# Side-chain substitutions in a minibinder against adenosylcobinamide kinase

The target was adenosylcobinamide kinase from Halomonadaceae.

Target sequence: MQSVIGGACSGRRQLAAQRFPCAGWHRLVKGEGAEECLAGHAGREVLVVDGIAAWLSAALAEIPDDDALRETWLRLLDGFVAAPCEAVLILDEMGRGIVPMDSAARRLRDHNGWLVQAAVERSRVAWYLRHGLFKQLK

Starting binder sequence: MTKAEMRQAMRAIYAEYRPLIRAAQQAGDDPENFELYTERWDRLEPYMDALPNYQVDAVVAENRVLAAQ

The predicted pose of the binder on its target:
Amino acid sequence: MQSVIGGACSGRRQLAAQRFPCAGWHRLVKGEGAEECLAGHAGREVLVVDGIAAWLSAALAEIPDDDALRETWLRLLDGFVAAPCEAVLILDEMGRGIVPMDSAARRLRDHNGWLVQAAVERSRVAWYLRHGLFKQLK
Amino acid sequence: MTKAEMRQAMRAIYAEYRPLIRAAQQAGDDPENFELYTERWDRLEPYMDALPNYQVDAVVAENRVLAAQ
Repeated sequence: MQSVIGGACSGRRQLAAQRFPCAGWHRLVKGEGAEECLAGHAGREVLVVDGIAAWLSAALAEIPDDDALRETWLRLLDGFVAAPCEAVLILDEMGRGIVPMDSAARRLRDHNGWLVQAAVERSRVAWYLRHGLFKQLK
Repeated sequence: MTKAEMRQAMRAIYAEYRPLIRAAQQAGDDPENFELYTERWDRLEPYMDALPNYQVDAVVAENRVLAAQ
């Protein structure tokens, strides 16, 4: 599993396309698990997985318990780690130094930060993008 | 240091790494040599932090044109 992390318009998808020109591409559907995602891409060596922030936002709206929500997205990450293909995750940086006033927005920011940290820990390679530039984290 | 001086410092960093990256690409090495890009990033980062985003974006776009020549 690999991670590609950045804000809006940071160049994440461009880097993934350049690094993995033969990759399959999948946008996560609301409530989709890793097995459902992977089933559509049998025989792919590399799969770029997008839409994780939107998927998490939908899961947050349906799962009020934080431990259950954490278990849900940990199960997603562990499923991609165990996948027969190389999953490359497109991940969002949800802003720094701005604290959301709305509790739902705070909860999303917190879970996304924890998800990104857990994804980087599980990844053998991770990139951080800013201004269309990239840096290898691991 | 002025903003104009910071932009010139960024351009000097880009000019330093441009021939190194070109040499790696011509040798058939991975065009995204992570050590060279990471070193350049670490040197650019203080200026990316200090300059307004639109000024950083302008210098990045300028380097993209120069790198394509």

Every structure and outcome here was computed, and none was measured in an assay.

## Helix 2 near the target's R130 and R19

With M48Y, the binder's predicted hold on the target loosened relative to the starting design, the first incumbent. M48, in helix 2, had rested against the target's H131 and made a backbone hydrogen bond to its R130. The mutant could not be placed reliably on the target; perhaps a rigid ring did not fit where flexible methionine had.

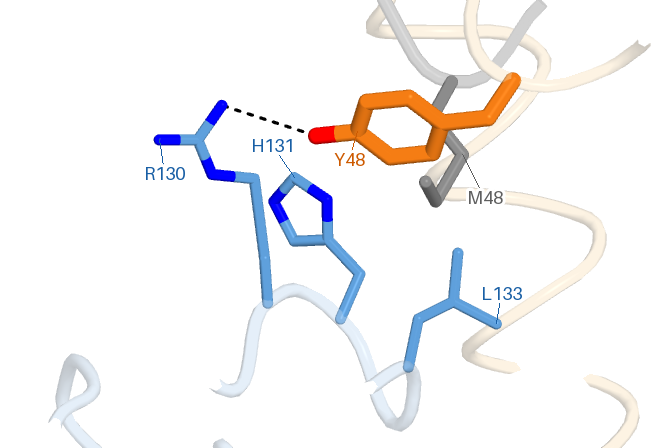
M48Y, with the old side chain in gray, the new one in orange, and target residues R130, H131 and L133 in blue. Dashes in these pictures mark polar contacts in a single prediction; the text follows the consensus of the predictions, so the two can differ.

For D49P, predicted binding went down. The binder's D49 had formed a salt bridge with the target's R130, and the mutant had no dependable binding geometry. Proline lacks the charge for that pairing and restricts the backbone, either of which could have mattered.

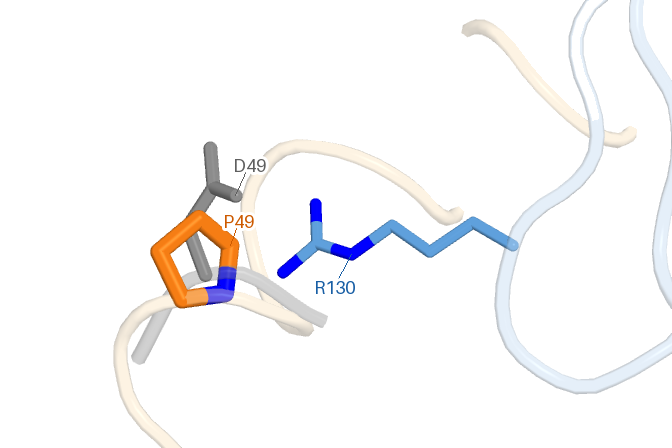
D49P, laid onto the earlier design's pose, beside target residue R130.

Put simply, F34W was predicted to leave the binder sticking about as tightly as before, and it was not kept. F34 had nestled against the target's R19, W127, F134 and Q136. Tryptophan only grazed Q136, and the binder's E32 lost contact with the target's F134. The contacts did not explain why these losses cost so little.

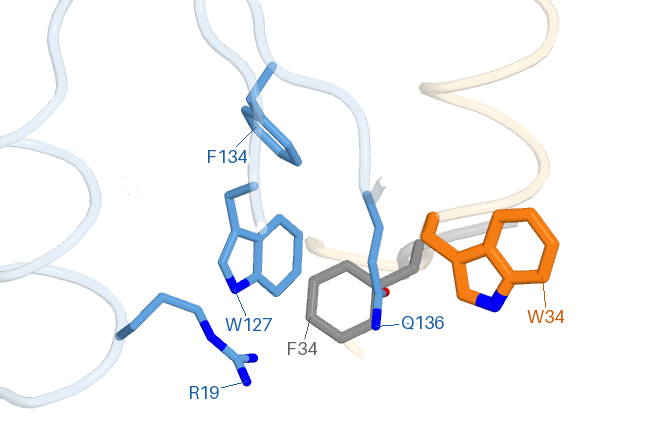
F34W among target residues R19, W127, F134 and Q136.

With D30L in place, the binder was predicted to underperform the incumbent. D30, early in helix 2, had only brushed the target's R19, yet the mutant's placement was uncertain. A negative charge near that arginine may have helped even without close contact.

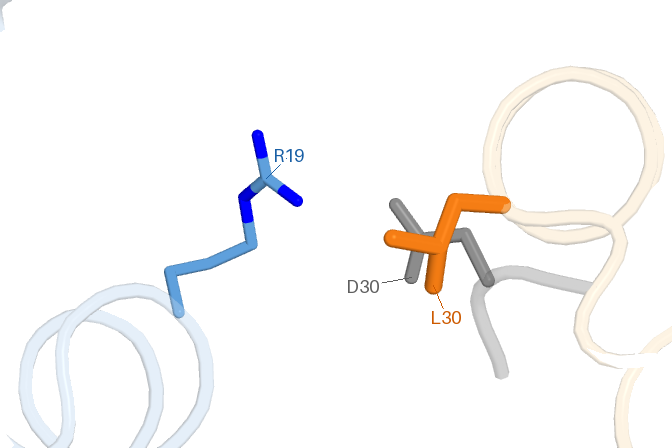
D30L near target residue R19.

With M48Q, the modelled grip on the target weakened. Glutamine is close to methionine in size but polar, and it gave no trustworthy complex. Taken with M48Y, this suggested that the spot beside the target's H131 suited a side chain both flexible and nonpolar.

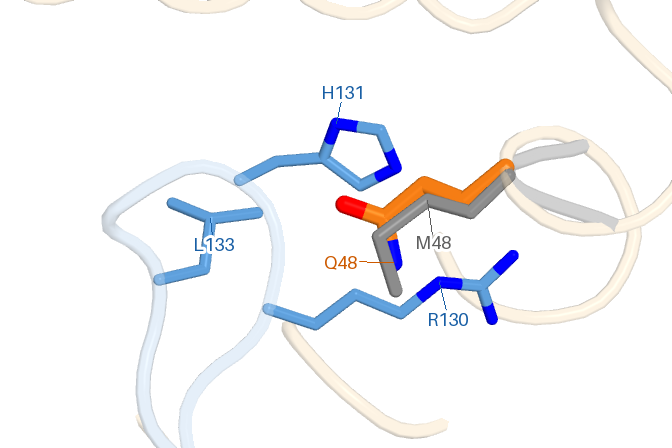
M48Q, laid onto the earlier design's pose, with target residues R130, H131 and L133.

## The middle of helix 2 and the target's strands

For W41F, predicted binding rose sharply, and this mutant became the incumbent. W41 had lain across the target's Y128, L129, R130, L133, F134 and K135, and phenylalanine kept all but L129. The binder's T38 gained a hydrogen bond to the target's Q136 backbone, while its E32 lost touch with the target's F134. The smaller ring may have let the helix settle better against the strands.

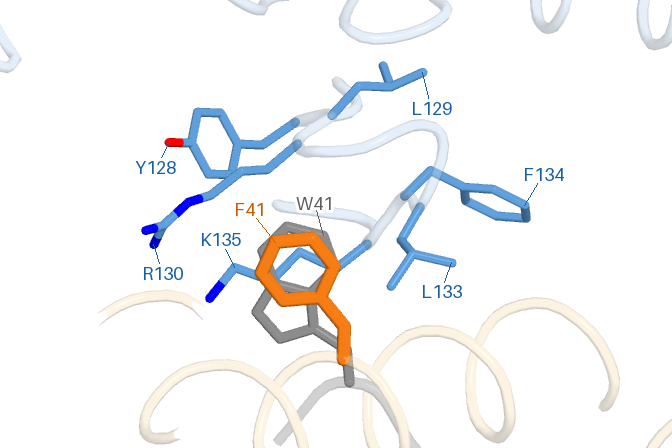
W41F against target residues Y128, L129, R130, L133, F134 and K135.

In short, Y37N made the binder stick far more tightly in the prediction, and it was carried forward with W41F. Both tyrosine and asparagine leaned on the target's F134, so the contacts left the gain unexplained. One possibility was that the shorter side chain relieved crowding.

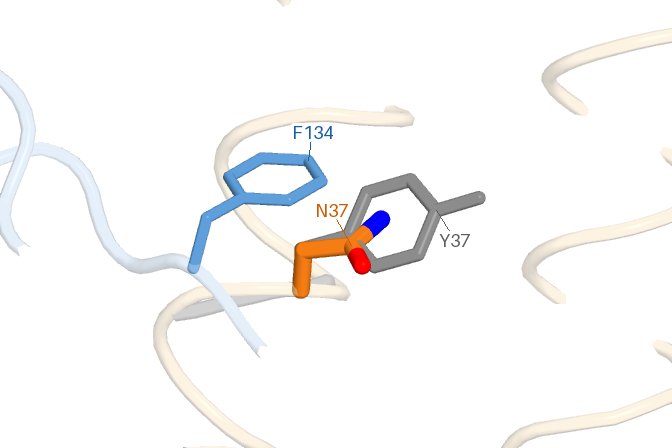
Y37N beside target residue F134.

Carrying R40A, the binder fell far below the new incumbent in predicted binding. R40 had lightly touched the target's L133, whereas alanine made no lasting contact. A new hydrogen bond from the binder's R64 to the target's G132 backbone evidently did not compensate. Arginine's long stem may have supported the surrounding packing.

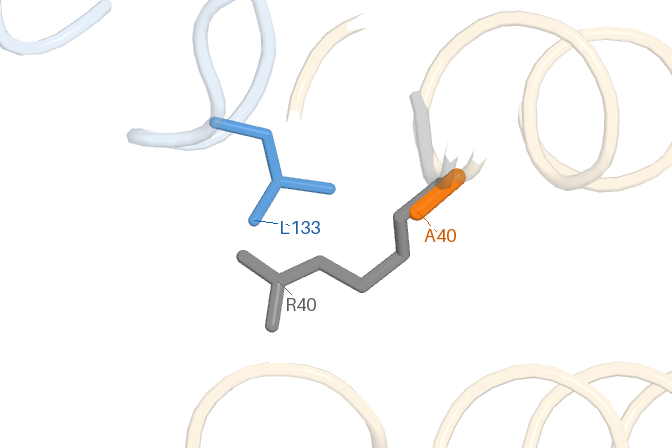
R40A near target residue L133.

With F41M, the computed hold slackened. Methionine reached the same target residues as phenylalanine. Elsewhere, the binder's E45 gained a salt bridge with the target's K135, but its M48 came away from the target's H131. A flat ring probably filled this site better than a flexible chain.

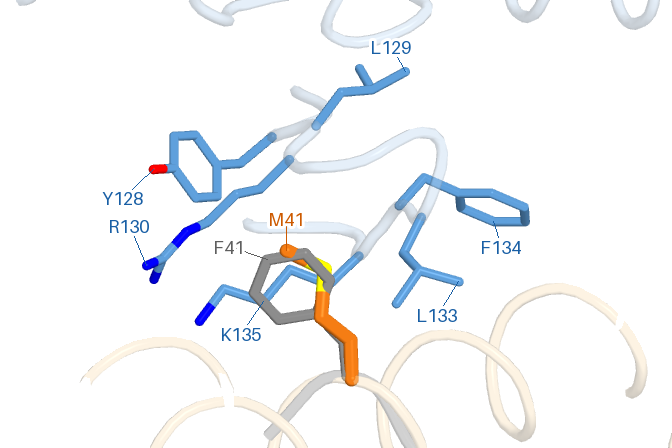
F41M against target residues Y128, L129, R130, L133, F134 and K135.

## Around the target's H131 loop

For V56H, predicted binding dropped steeply. V56, in helix 3, had sat against the target's H131, and histidine did too. The unchanged partner offered no explanation, though a larger, more polar residue may have fitted poorly against the loop.

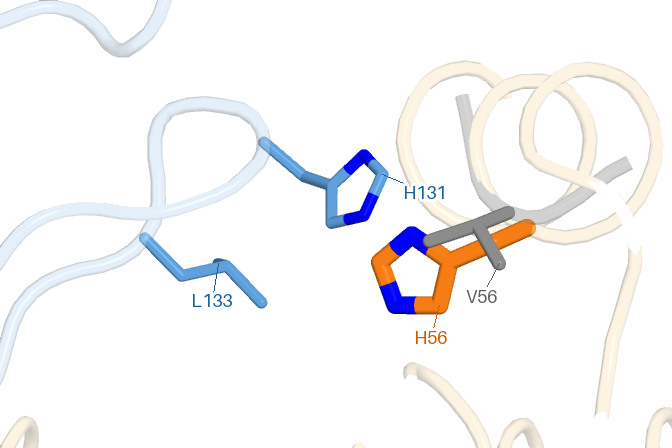
V56H with target residues H131 and L133.

R40L, simply put, was expected to leave the binder sticking much as before, so the incumbent kept arginine. Like arginine, leucine just skimmed the target's L133. Set beside R40A, this suggested that position 40 needed side-chain bulk more than positive charge.

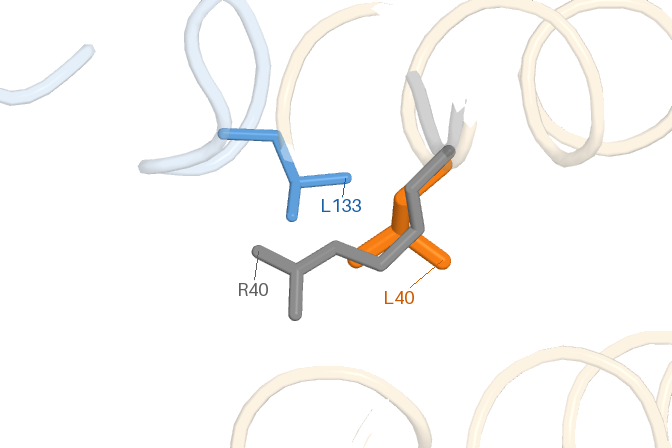
R40L near target residue L133.

With L44Y in place, the binder was predicted to trail the incumbent by a wide margin. L44, in helix 2, had scarcely reached the target's L133, while tyrosine pressed against it. More contact did not mean a better fit, perhaps because the bulky ring disturbed the binder's own packing.

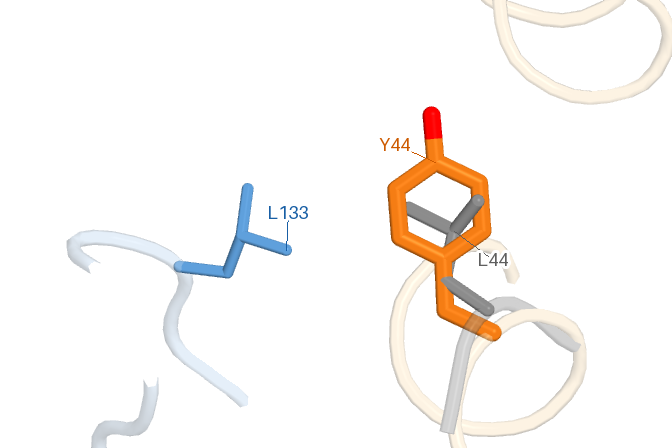
L44Y beside target residue L133.

With V56Q, the predicted hold loosened greatly. Glutamine preserved valine's contact with the target's H131 and even added a hydrogen bond to it, so the contacts did not account for the loss. Together with V56H, the result pointed to a preference for a compact, nonpolar residue.

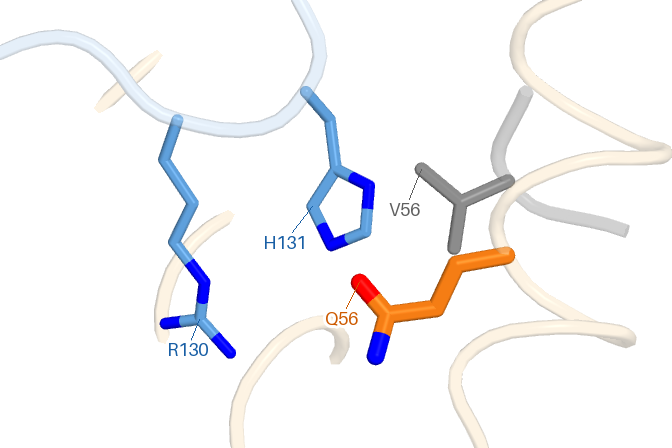
V56Q with target residues R130 and H131.

For D49P, now made alongside W41F+Y37N, predicted binding fell a long way. Proline had no stable contact in place of the salt bridge to the target's R130, and the binder's M48 lost its backbone hydrogen bond to that same arginine. The substitution thus appeared to cost both a charge pair and the local backbone geometry.

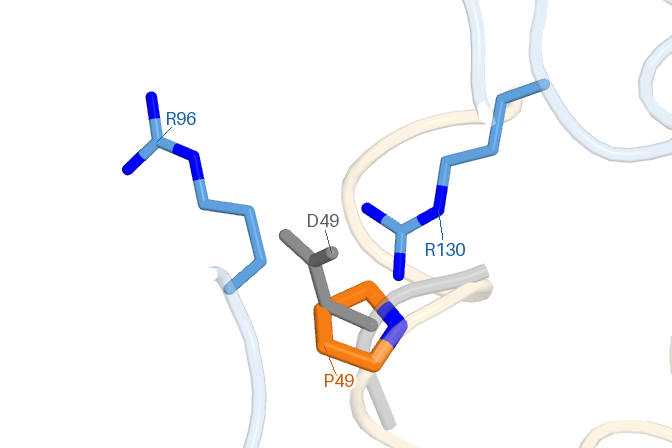
D49P with target residues R96 and R130.

## The surface around the target's L133

In plain terms, F41E was predicted to make the binder stick far less tightly. F41 had covered the target's strands, including Y128, L133 and F134, and the mutant found no convincing position. Burying a charge among those side chains was probably too costly, even with the target's R130 and K135 nearby.

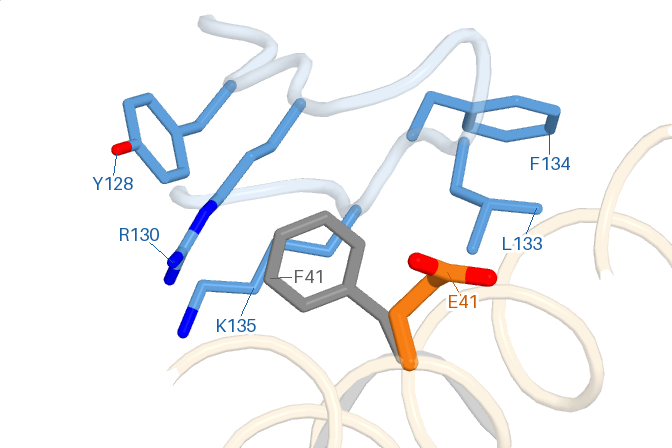
F41E, laid onto the earlier design's pose, with target residues Y128, R130, L133, F134 and K135.

With F41N in place, the binder greatly underperformed the incumbent in the prediction, and its placement was again unreliable. Asparagine is neutral, so charge could not be the whole story at this position. Losing phenylalanine's broad nonpolar face was the likelier common cause.

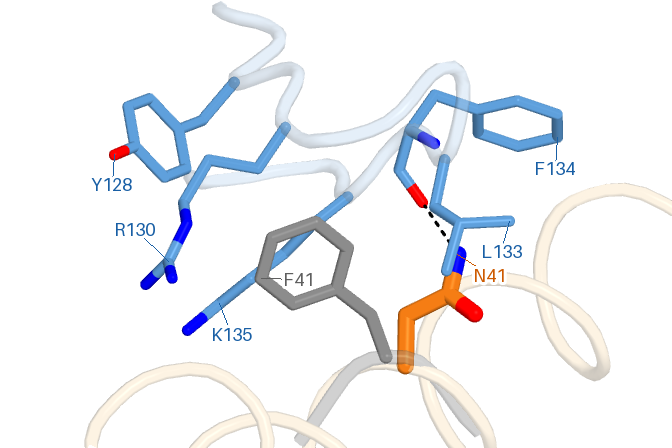
F41N with target residues Y128, R130, L133, F134 and K135.

With Y14F, the binder's predicted hold tightened, and the mutant became the incumbent. Both rings reached from helix 1 to the target's L133, so no new contact explained the gain. Removing the hydroxyl may have suited the nonpolar surroundings of that leucine.

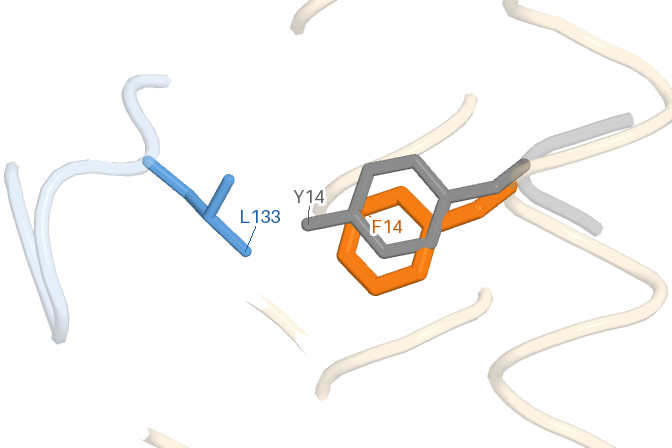
Y14F beside target residue L133.

## The interface as a whole

The best design of the series carried Y14F+Y37N+W41F. Its predicted binding was far better than that of the start, and its interface was modelled with confidence.

Final binder sequence: MTKAEMRQAMRAIFAEYRPLIRAAQQAGDDPENFELNTERFDRLEPYMDALPNYQVDAVVAENRVLAAQ

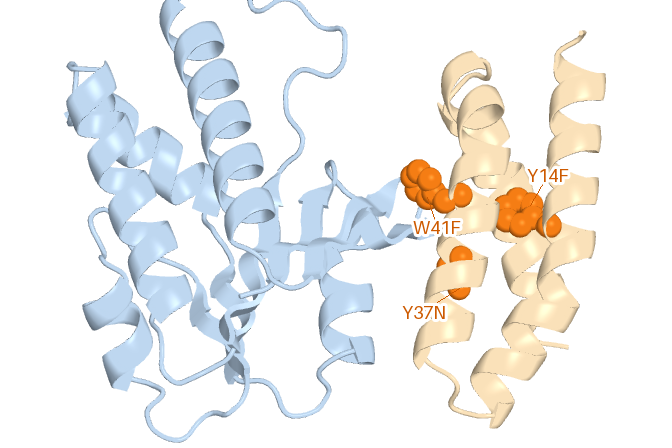
The whole final complex, with the target in pale blue, the binder in pale orange, and the side chains of Y14F+Y37N+W41F as orange spheres.

The predictions favored a binder that covered the target's strands with nonpolar side chains of moderate size. Binder position 41 was central: phenylalanine beat tryptophan and methionine, while glutamate and asparagine fared very poorly. Asparagine was preferred to tyrosine at binder position 37, against the target's F134, and phenylalanine to tyrosine at position 14, against its L133. Beside the target's H131, the favored binder residues were flexible M48 and compact V56.

Polar contacts bordered this core. In the final model, the binder's D49 paired with the target's R96 and R130, and its D30 with the target's R19, and the predictions favored keeping both aspartates. The binder's D42 formed a salt bridge with the target's K135, and its T38 and D57 made hydrogen bonds to the target's Q136 backbone and H131, respectively, though these binder positions were never varied.

The predictions tolerated tryptophan at binder position 34 and leucine at 40. They argued against alanine at 40, tyrosine at 44 or 48, proline at 49, and polar replacements at 41, 48 or 56, even when the new side chain offered an extra hydrogen bond.